Interviewer: The target is coenzyme PQQ synthesis protein D (PqqD) from Streptomyces: MLVEPETVALVREDGTLQLESARTGSTYLCGPMGTAIWIALQQHAGHVEPAVEVLAVRWNRNPRWLRADFDTFIGELQDADLVSVVE

The starting binder is a nanobody, numbered sequentially along its chain: QVQLQESGGGLVQPGGSLRLSCAASGSISIFSTLGWYRQAPGKQREQVATIIGNGNTVYADSVKGRFTISRDNAKNTVYLQMNSLKPEDTAVYYCNAVKGLFSENPDESWGQGTQVTVSS

Backbone model:
Amino acid sequence: MLVEPETVALVREDGTLQLESARTGSTYLCGPMGTAIWIALQQHAGHVEPAVEVLAVRWNRNPRWLRADFDTFIGELQDADLVSVVE
Amino acid sequence: QVQLQESGGGLVQPGGSLRLSCAASGSISIFSTLGWYRQAPGKQREQVATIIGNGNTVYADSVKGRFTISRDNAKNTVYLQMNSLKPEDTAVYYCNAVKGLFSENPDESWGQGTQVTVSS
Repeated sequence: MLVEPETVALVREDGTLQLESARTGSTYLCGPMGTAIWIALQQHAGHVEPAVEVLAVRWNRNPRWLRADFDTFIGELQDADLVSVVE
Repeated sequence: QVQLQESGGGLVQPGGSLRLSCAASGSISIFSTLGWYRQAPGKQREQVATIIGNGNTVYADSVKGRFTISRDNAKNTVYLQMNSLKPEDTAVYYCNAVKGLFSENPDESWGQGTQVTVSS
């Protein structure tokens, strides 16, 4: 996963993220879990597998179901022109 | 907000098949996650099968190879094909649709459930 060049992450008062494209004006308001997923993806250079592994342990979640949740989140961000997906 | 209605449940013998349908009152193409859950008496509700916006599917280990989730966007319907049914598949099956699961305001819909009973 790659963040689009003009996407910014703004920290809101409650500590969650607002993701915004300066290019298109598109926004995505993360909840607490979406914020954690975004941070884990940034900590792993956008590599989904290692980010899933870290959060699956932290949240005591099945990694296959959590991977589906990650891919869903990424798809929603992609639909908002905030990220792109490369092979 | 869409309304979801399951159908196709019933009583079936071990080894049999059923096809569950989940009819939506509106477009299902807007949802990023469509899925089936089940809850047996005295147990927690569990995920059975999920199809996500890119078309990928995930299954619980207990149903993998026997169950298939699919969707028909033109009919606004989600399906669960259940083959090689076992008594442990006995549960109420629920349809679920979600948009923005990890946003601050998720849009989530549940059906009322359909009973599946696998018994001799």

Designer: All the structures and binding outcomes here are computer predictions, not measurements.

Interviewer: In the binder's CDR3, F102 lies against target M33, G34, I37, D69 and F73, and its backbone hydrogen-bonds to that of G31. Binder S103 touches target Y28 and bonds to it through the backbone. Does F102->S/S103->L cost us anything in predicted binding?

Designer: Yes, predicted binding falls sharply, and the binder can't be placed reliably. Removing a ring from that largely hydrophobic patch is a plausible cause, though either mutation could contribute.

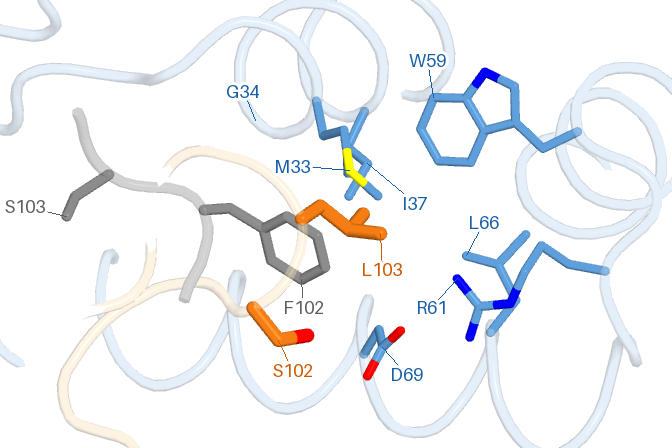
F102->S/S103->L overlaid on the earlier pose near target M33, G34, I37 and D69, with old side chains gray, new ones orange and target residues blue. Throughout, dashed lines are the polar contacts of just the one model drawn; the text follows the consensus of the predictions, so the two can differ.

Interviewer: S32 in CDR1 touches and hydrogen-bonds to target E76, which also bonds to the backbone of G100 in CDR3. Suppose someone swaps in S32->I/G100->L. Is that an upgrade?

Designer: No, a large predicted downgrade, with no dependable pose to inspect. Two bulky hydrophobic groups may be poor neighbors for an acid that needs polar partners.

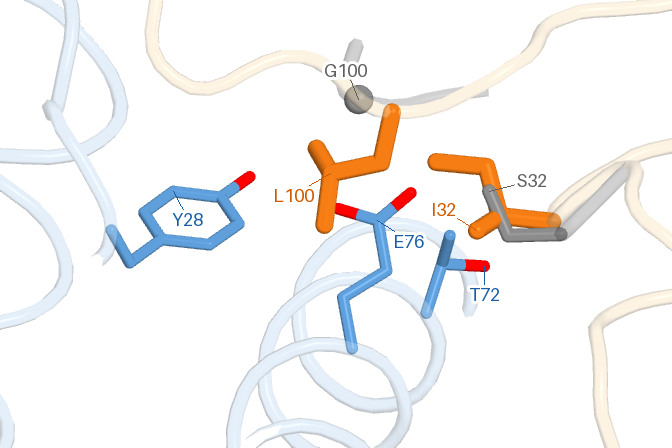
S32->I/G100->L overlaid on the earlier pose, with target Y28, T72 and E76.

Interviewer: I52 in CDR2 only grazes target A68, D71 and T72, while L101 in CDR3 brushes target D69 and E76. Were the binder to carry I52->Y/L101->H, how would it fare?

Designer: Likely far worse than the parent sequence. Its placement is uncertain, so contacts can't explain the loss or tell us which mutation matters.

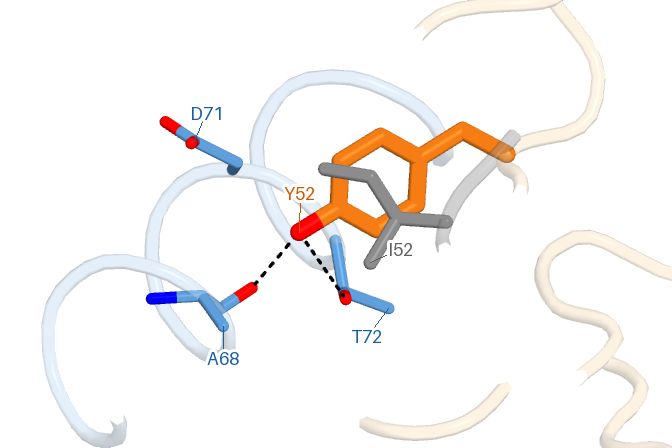
I52->Y beside target A68, D71 and T72.

Interviewer: Suppose I52->S/L101->Y is introduced at those same lightly touching positions. What happens to predicted binding?

Designer: It probably weakens greatly, again without a trustworthy pose. I infer that at least one of these positions matters more than its sparse contacts suggest.

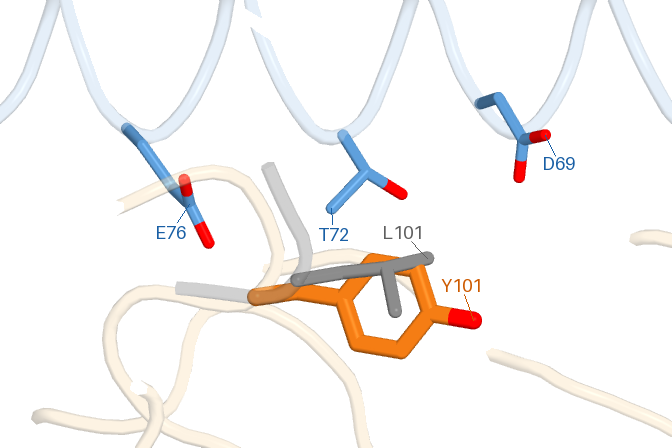
L101->Y beside target D69, T72 and E76.

Interviewer: Back to binder S32 and G100, both hydrogen-bonded to target E76. Good or bad for binding: S32->G/G100->P?

Designer: Very bad, by prediction, and no reliable arrangement emerges. Glycine lacks serine's hydroxyl, while proline restricts the backbone and has no amide hydrogen to donate, so both links to E76 could suffer.

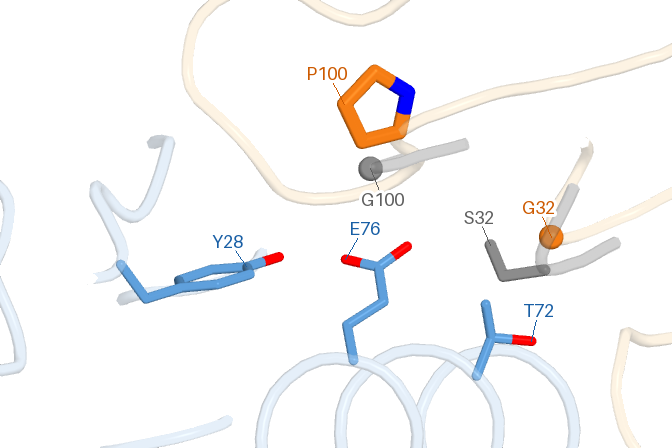
S32->G/G100->P with target Y28, T72 and E76.

Interviewer: Binder L101 makes only glancing contact with target D69 and E76. Relative to the parent sequence, would L101->F alone be expected to raise or lower binding?

Designer: Lower it, the prediction says. F101 gains a backbone hydrogen bond to target E76, and binder T33 and F102 settle against target T72. Those gains don't explain the decline: a longer set of contacts needn't mean a better design.

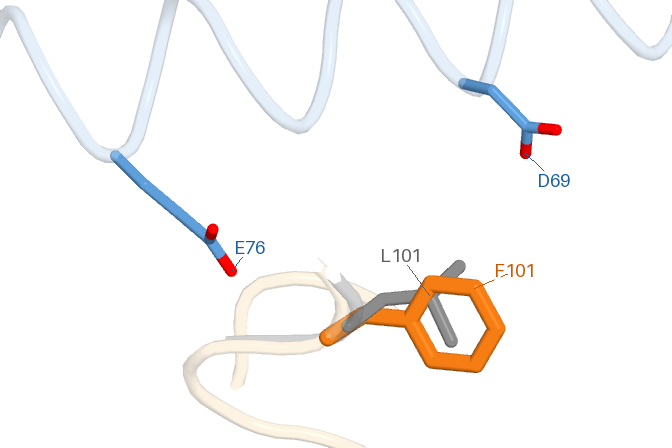
L101->F near target D69 and E76.

Interviewer: Binder I52 skims target A68, D71 and T72. Does I52->Q cost us anything?

Designer: No cost; predicted binding holds. Q52 hydrogen-bonds to the backbone of target A68, while binder S103 loses its backbone bond to target Y28. Gain and loss may cancel, and the parent sequence stays as it is.

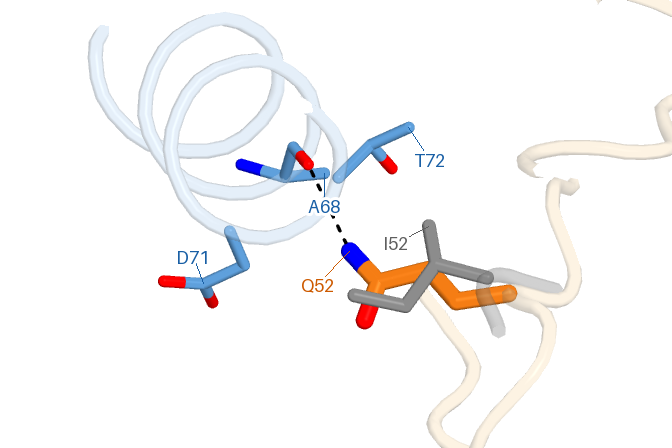
I52->Q with target A68, D71 and T72.

Interviewer: T33 in CDR1 hydrogen-bonds to T72 on a target helix. Suppose someone swaps in T33->S. Would that be an upgrade?

Designer: Yes, a predicted upgrade, and it enters the parent sequence. Yet S33, a methyl group smaller, hardly reaches T72, and binder S103 loses its backbone bond to target Y28. The contacts leave this gain unexplained.

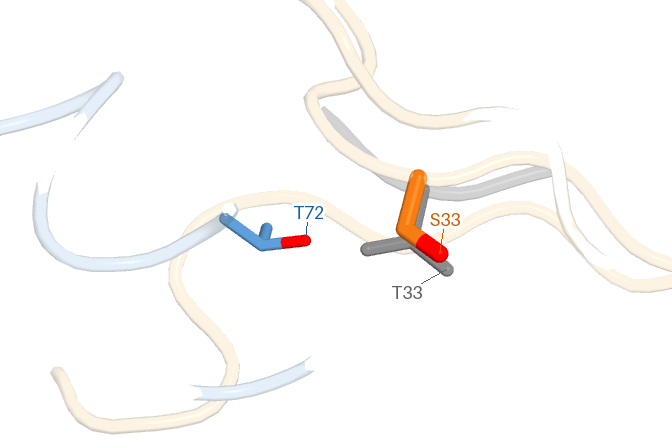
T33->S next to target T72.

Interviewer: The backbone of binder G100 bonds to target E76. Were the binder to carry G100->R, how would it fare?

Designer: Likely worse than the parent sequence. R100 keeps that bond but forms no salt bridge. Binder L101 gains contact with target T72 and a backbone bond to E76, and binder F102 gains one to target Y28. Perhaps accommodating arginine strains the loop, but the contacts show no clear cause.

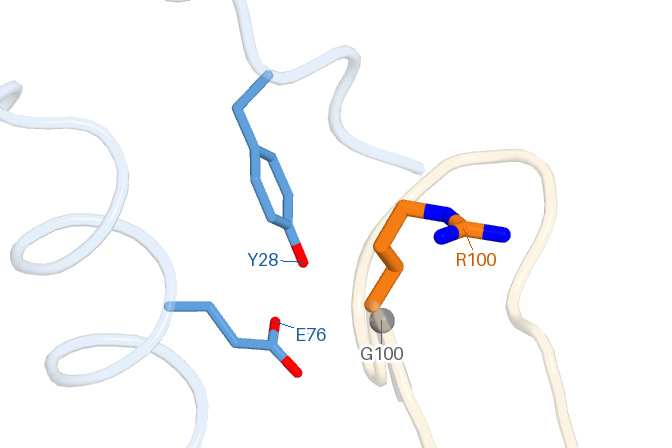
G100->R with target Y28 and E76.

Interviewer: V58 in CDR2 rests against target R64 and W65, and binder S103 against target Y28. Suppose V58->Q/S103->L is introduced. What happens to predicted binding?

Designer: It probably weakens a great deal. Q58 keeps both neighbors and hydrogen-bonds to R64. L103 touches target Y28 and L29, while binder E104 stops resting against L29. Leucine may crowd this target strand, though its effect can't be separated from glutamine's.

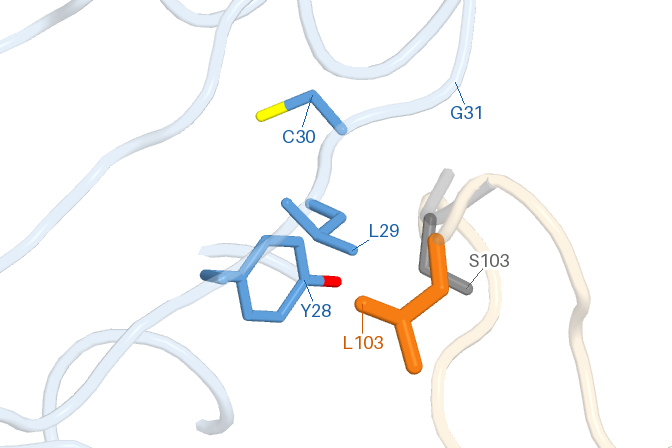
S103->L alongside target Y28, L29, C30 and G31.

Interviewer: Binder S33 just brushes target T72, and binder S103 leans on target Y28. Good or bad for binding: S33->Y/S103->R?

Designer: Very bad, the prediction says. Y33 hydrogen-bonds to target D69 and touches both it and T72, while R103 stays against Y28. Despite other added contacts, target E76 loses its packing with binder S32 and its bond to binder G100. The larger side chains may push those loops out of position.

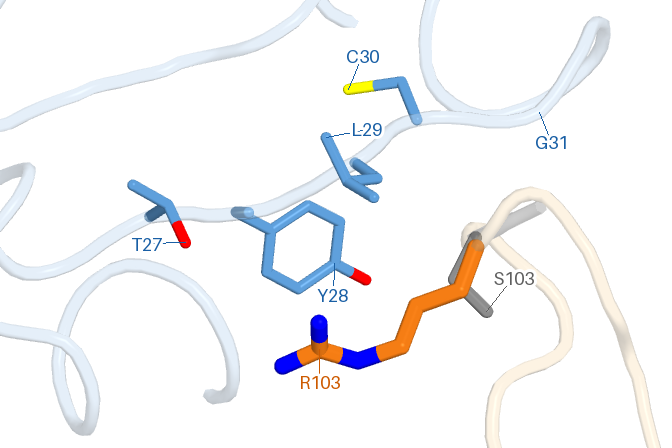
S103->R alongside target residues T27 through G31.

Interviewer: With binder V58 against target R64 and W65, and binder S103 against target Y28, would V58->P/S103->G be expected to raise or lower binding?

Designer: Lower it, most likely. P58 keeps only W65, and G103 has a backbone bond to Y28 but no longer nestles against it. Binder I52 gains contact with target A68 and T72, which may be too little to replace the lost packing.

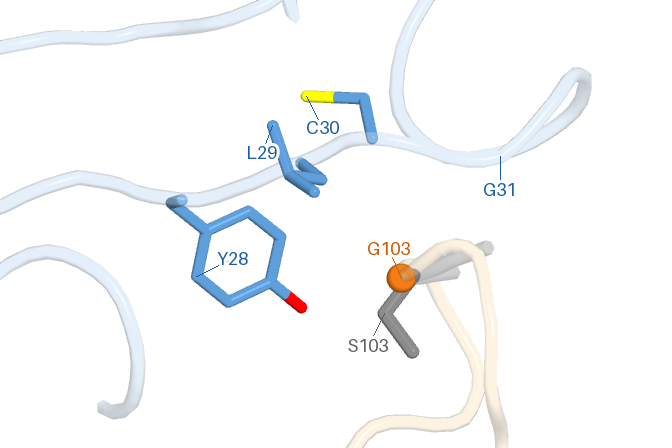
S103->G near target Y28, L29, C30 and G31.

Interviewer: G53 in CDR2 has no consistent contact with the target. Does G53->R cost us anything?

Designer: No, binding is expected to hold about level, so the mutation isn't carried forward. R53 forms a salt bridge with target D79, and binder V58 reaches target A68. A peripheral ion pair may only just repay the cost of shedding water and ordering a flexible side chain.

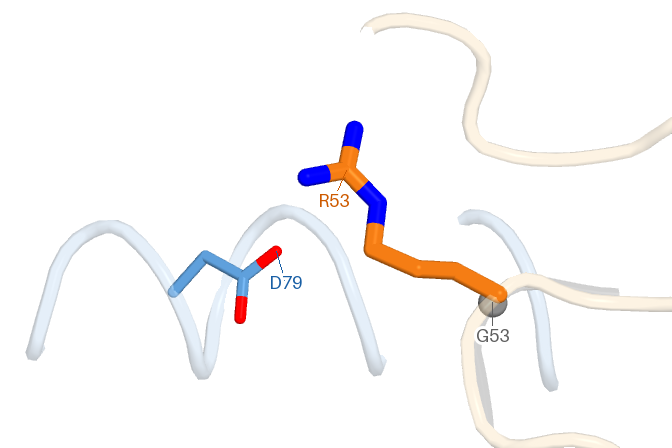
G53->R with target D79.

Interviewer: Binder G100 has its backbone bond to target E76, and binder L101 grazes target D69 and E76. Suppose someone swaps in G100->S/L101->R. Is that an upgrade?

Designer: Yes, an upgrade in predicted binding, and both join the parent sequence. Binder S100, R101 and F102 all bond to E76 through their backbones. R101 and F102 also touch target T72, and F102 adds a backbone bond to target Y28. The pair may shape the loop to cradle E76. Arginine shows no salt bridge, and neither mutation can take the credit alone.

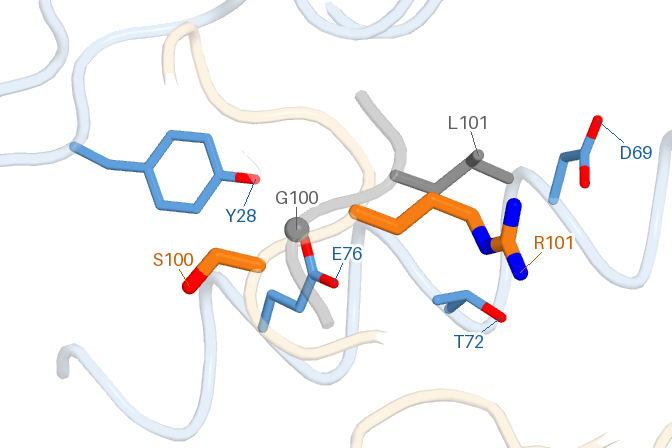
G100->S/L101->R among target Y28, D69, T72 and E76.

Interviewer: Binder S33 now lacks a steady partner, while binder S103 touches target Y28 and bonds to it through the backbone. Were the binder to carry S33->T/S103->A, how would it fare?

Designer: Likely better than the parent sequence, so both are kept. T33 rests against target T72, and A103 preserves both interactions with Y28, although binder F102 loses its bond there. Position 103 apparently needs no hydroxyl. Since serine beats threonine at 33 in the earlier round, either alanine drives this gain or the altered CDR3 changes what suits 33.

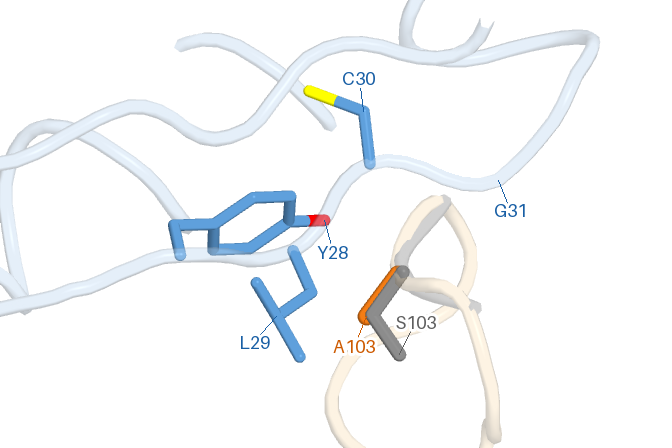
S103->A beside target Y28, L29, C30 and G31.

Interviewer: Binder I52 now sits against target A68. Suppose I52->R is introduced. What happens to predicted binding?

Designer: It probably weakens severely. R52 leaves A68 for target D71 and T72, hydrogen-bonding to the backbone of D71 without forming a salt bridge. A long, charged side chain may fit poorly against this helix.

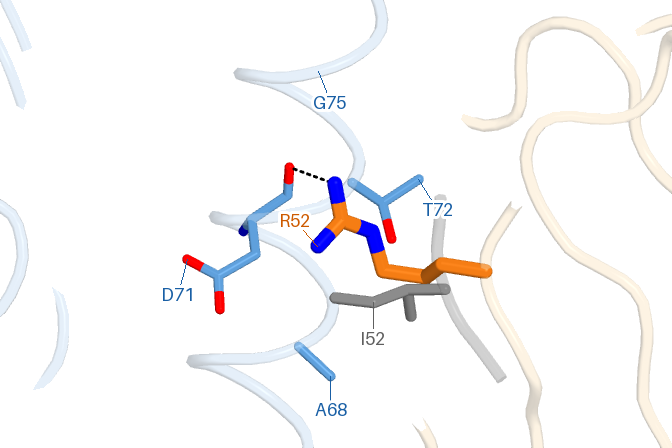
I52->R near target A68, D71, T72 and G75.

Interviewer: Take the same contact, binder I52 on target A68. Good or bad for binding: I52->S alone?

Designer: Predicted to be very bad. S52 scarcely reaches target T72, binder T33 loses its contact with T72, and binder V58 loses target R64. Serine may be too small to support this region. With glutamine tolerated earlier and arginine disfavored, medium size seems to suit the position.

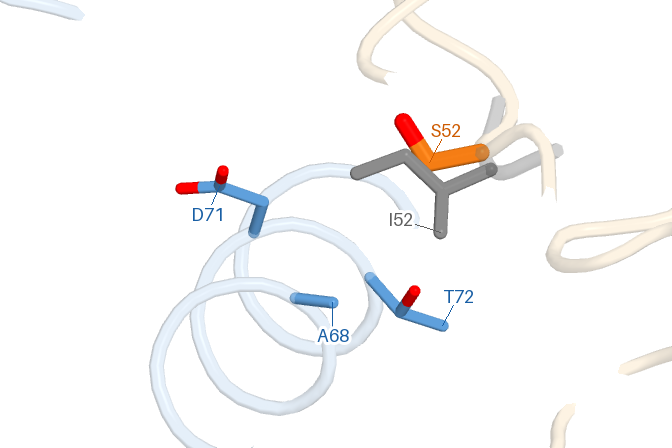
I52->S near target A68, D71 and T72.

Interviewer: Binder F102 now contacts target M33, I37, D69, T72 and F73, with backbone bonds to G31 and E76. Relative to the parent sequence, would F102->N be expected to raise or lower binding?

Designer: It is predicted to lower it, and by a lot. N102 gives up all those partners, instead touching target Y28 and hydrogen-bonding with T27, Y28 and L29. This single mutation suggests that polar bonds nearby can't replace a ring seated between the target's helices.

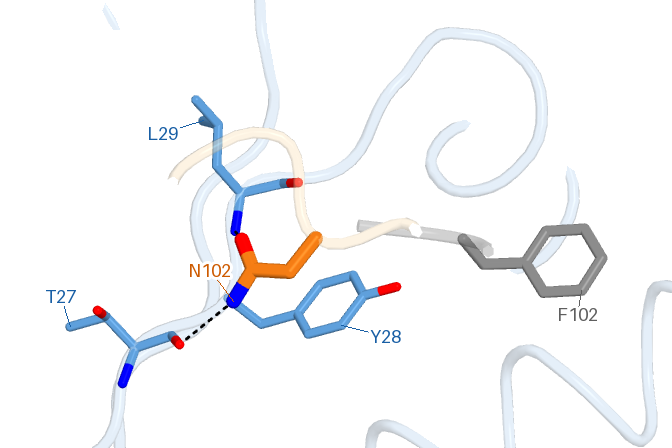
F102->N with target T27, Y28 and L29, the old binder overlaid on the new pose.

Interviewer: Binder V58 lies against target R64 and W65, and the backbone of binder R101 bonds to target E76. Does V58->F/R101->G cost us anything?

Designer: Yes, a large loss is predicted. F58 touches target W65, R67 and A68 but leaves R64, and binder T50 loses contact with W65. G101 keeps the backbone bond. The ring may disturb the fit around W65, or glycine may loosen CDR3; this round can't distinguish them.

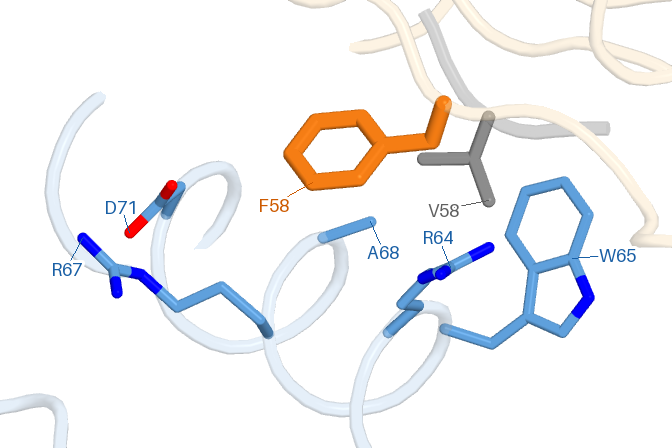
V58->F among target R64, W65, R67, A68 and D71.

Interviewer: Which design comes out best overall?

Designer: The one carrying G100->S/L101->R/S103->A, with position 33 back at threonine. Its predicted binding is far better than the starting design's, and its interface is modelled with confidence: QVQLQESGGGLVQPGGSLRLSCAASGSISIFSTLGWYRQAPGKQREQVATIIGNGNTVYADSVKGRFTISRDNAKNTVYLQMNSLKPEDTAVYYCNAVKSRFAENPDESWGQGTQVTVSS

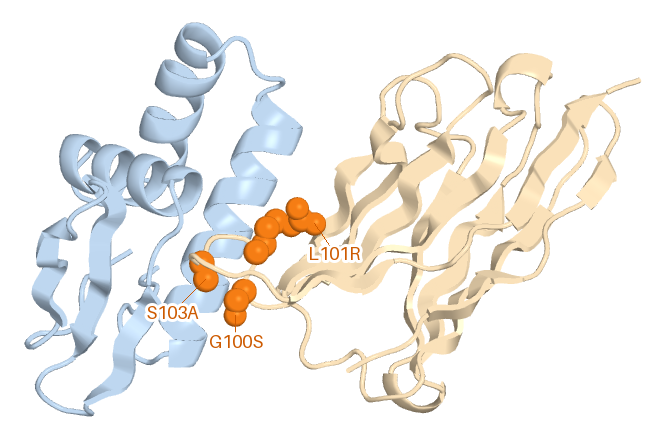
The whole final complex, with the target pale blue, the binder pale orange and side chains that differ from the start as orange spheres.

Interviewer: So what does this target want from a binder?

Designer: The predictions favor an aromatic anchor, binder F102, against target M33, I37 and F73. They also favor hydrogen bonds around target E76, supplied by binder S32 and the backbone of 100 to 102, with S100 and R101 supported as a pair. A small side chain such as alanine suits binder 103 beside target Y28.

Along the target helix, they favor moderate sizes on the binder: threonine or serine at 33 near target T72, isoleucine or perhaps glutamine at 52 near target A68, and valine at 58 against target R64 and W65. Salt bridges from binder E104 to target R12 and binder D61 to target R64 flank the interface, though no round tests them.

They disfavor losing the ring at 102, serine or arginine at 52, and G100->R or L101->F alone. Bulk at 33 or 103 and replacements at 32 or 58 also look risky, although that evidence comes only from paired mutations.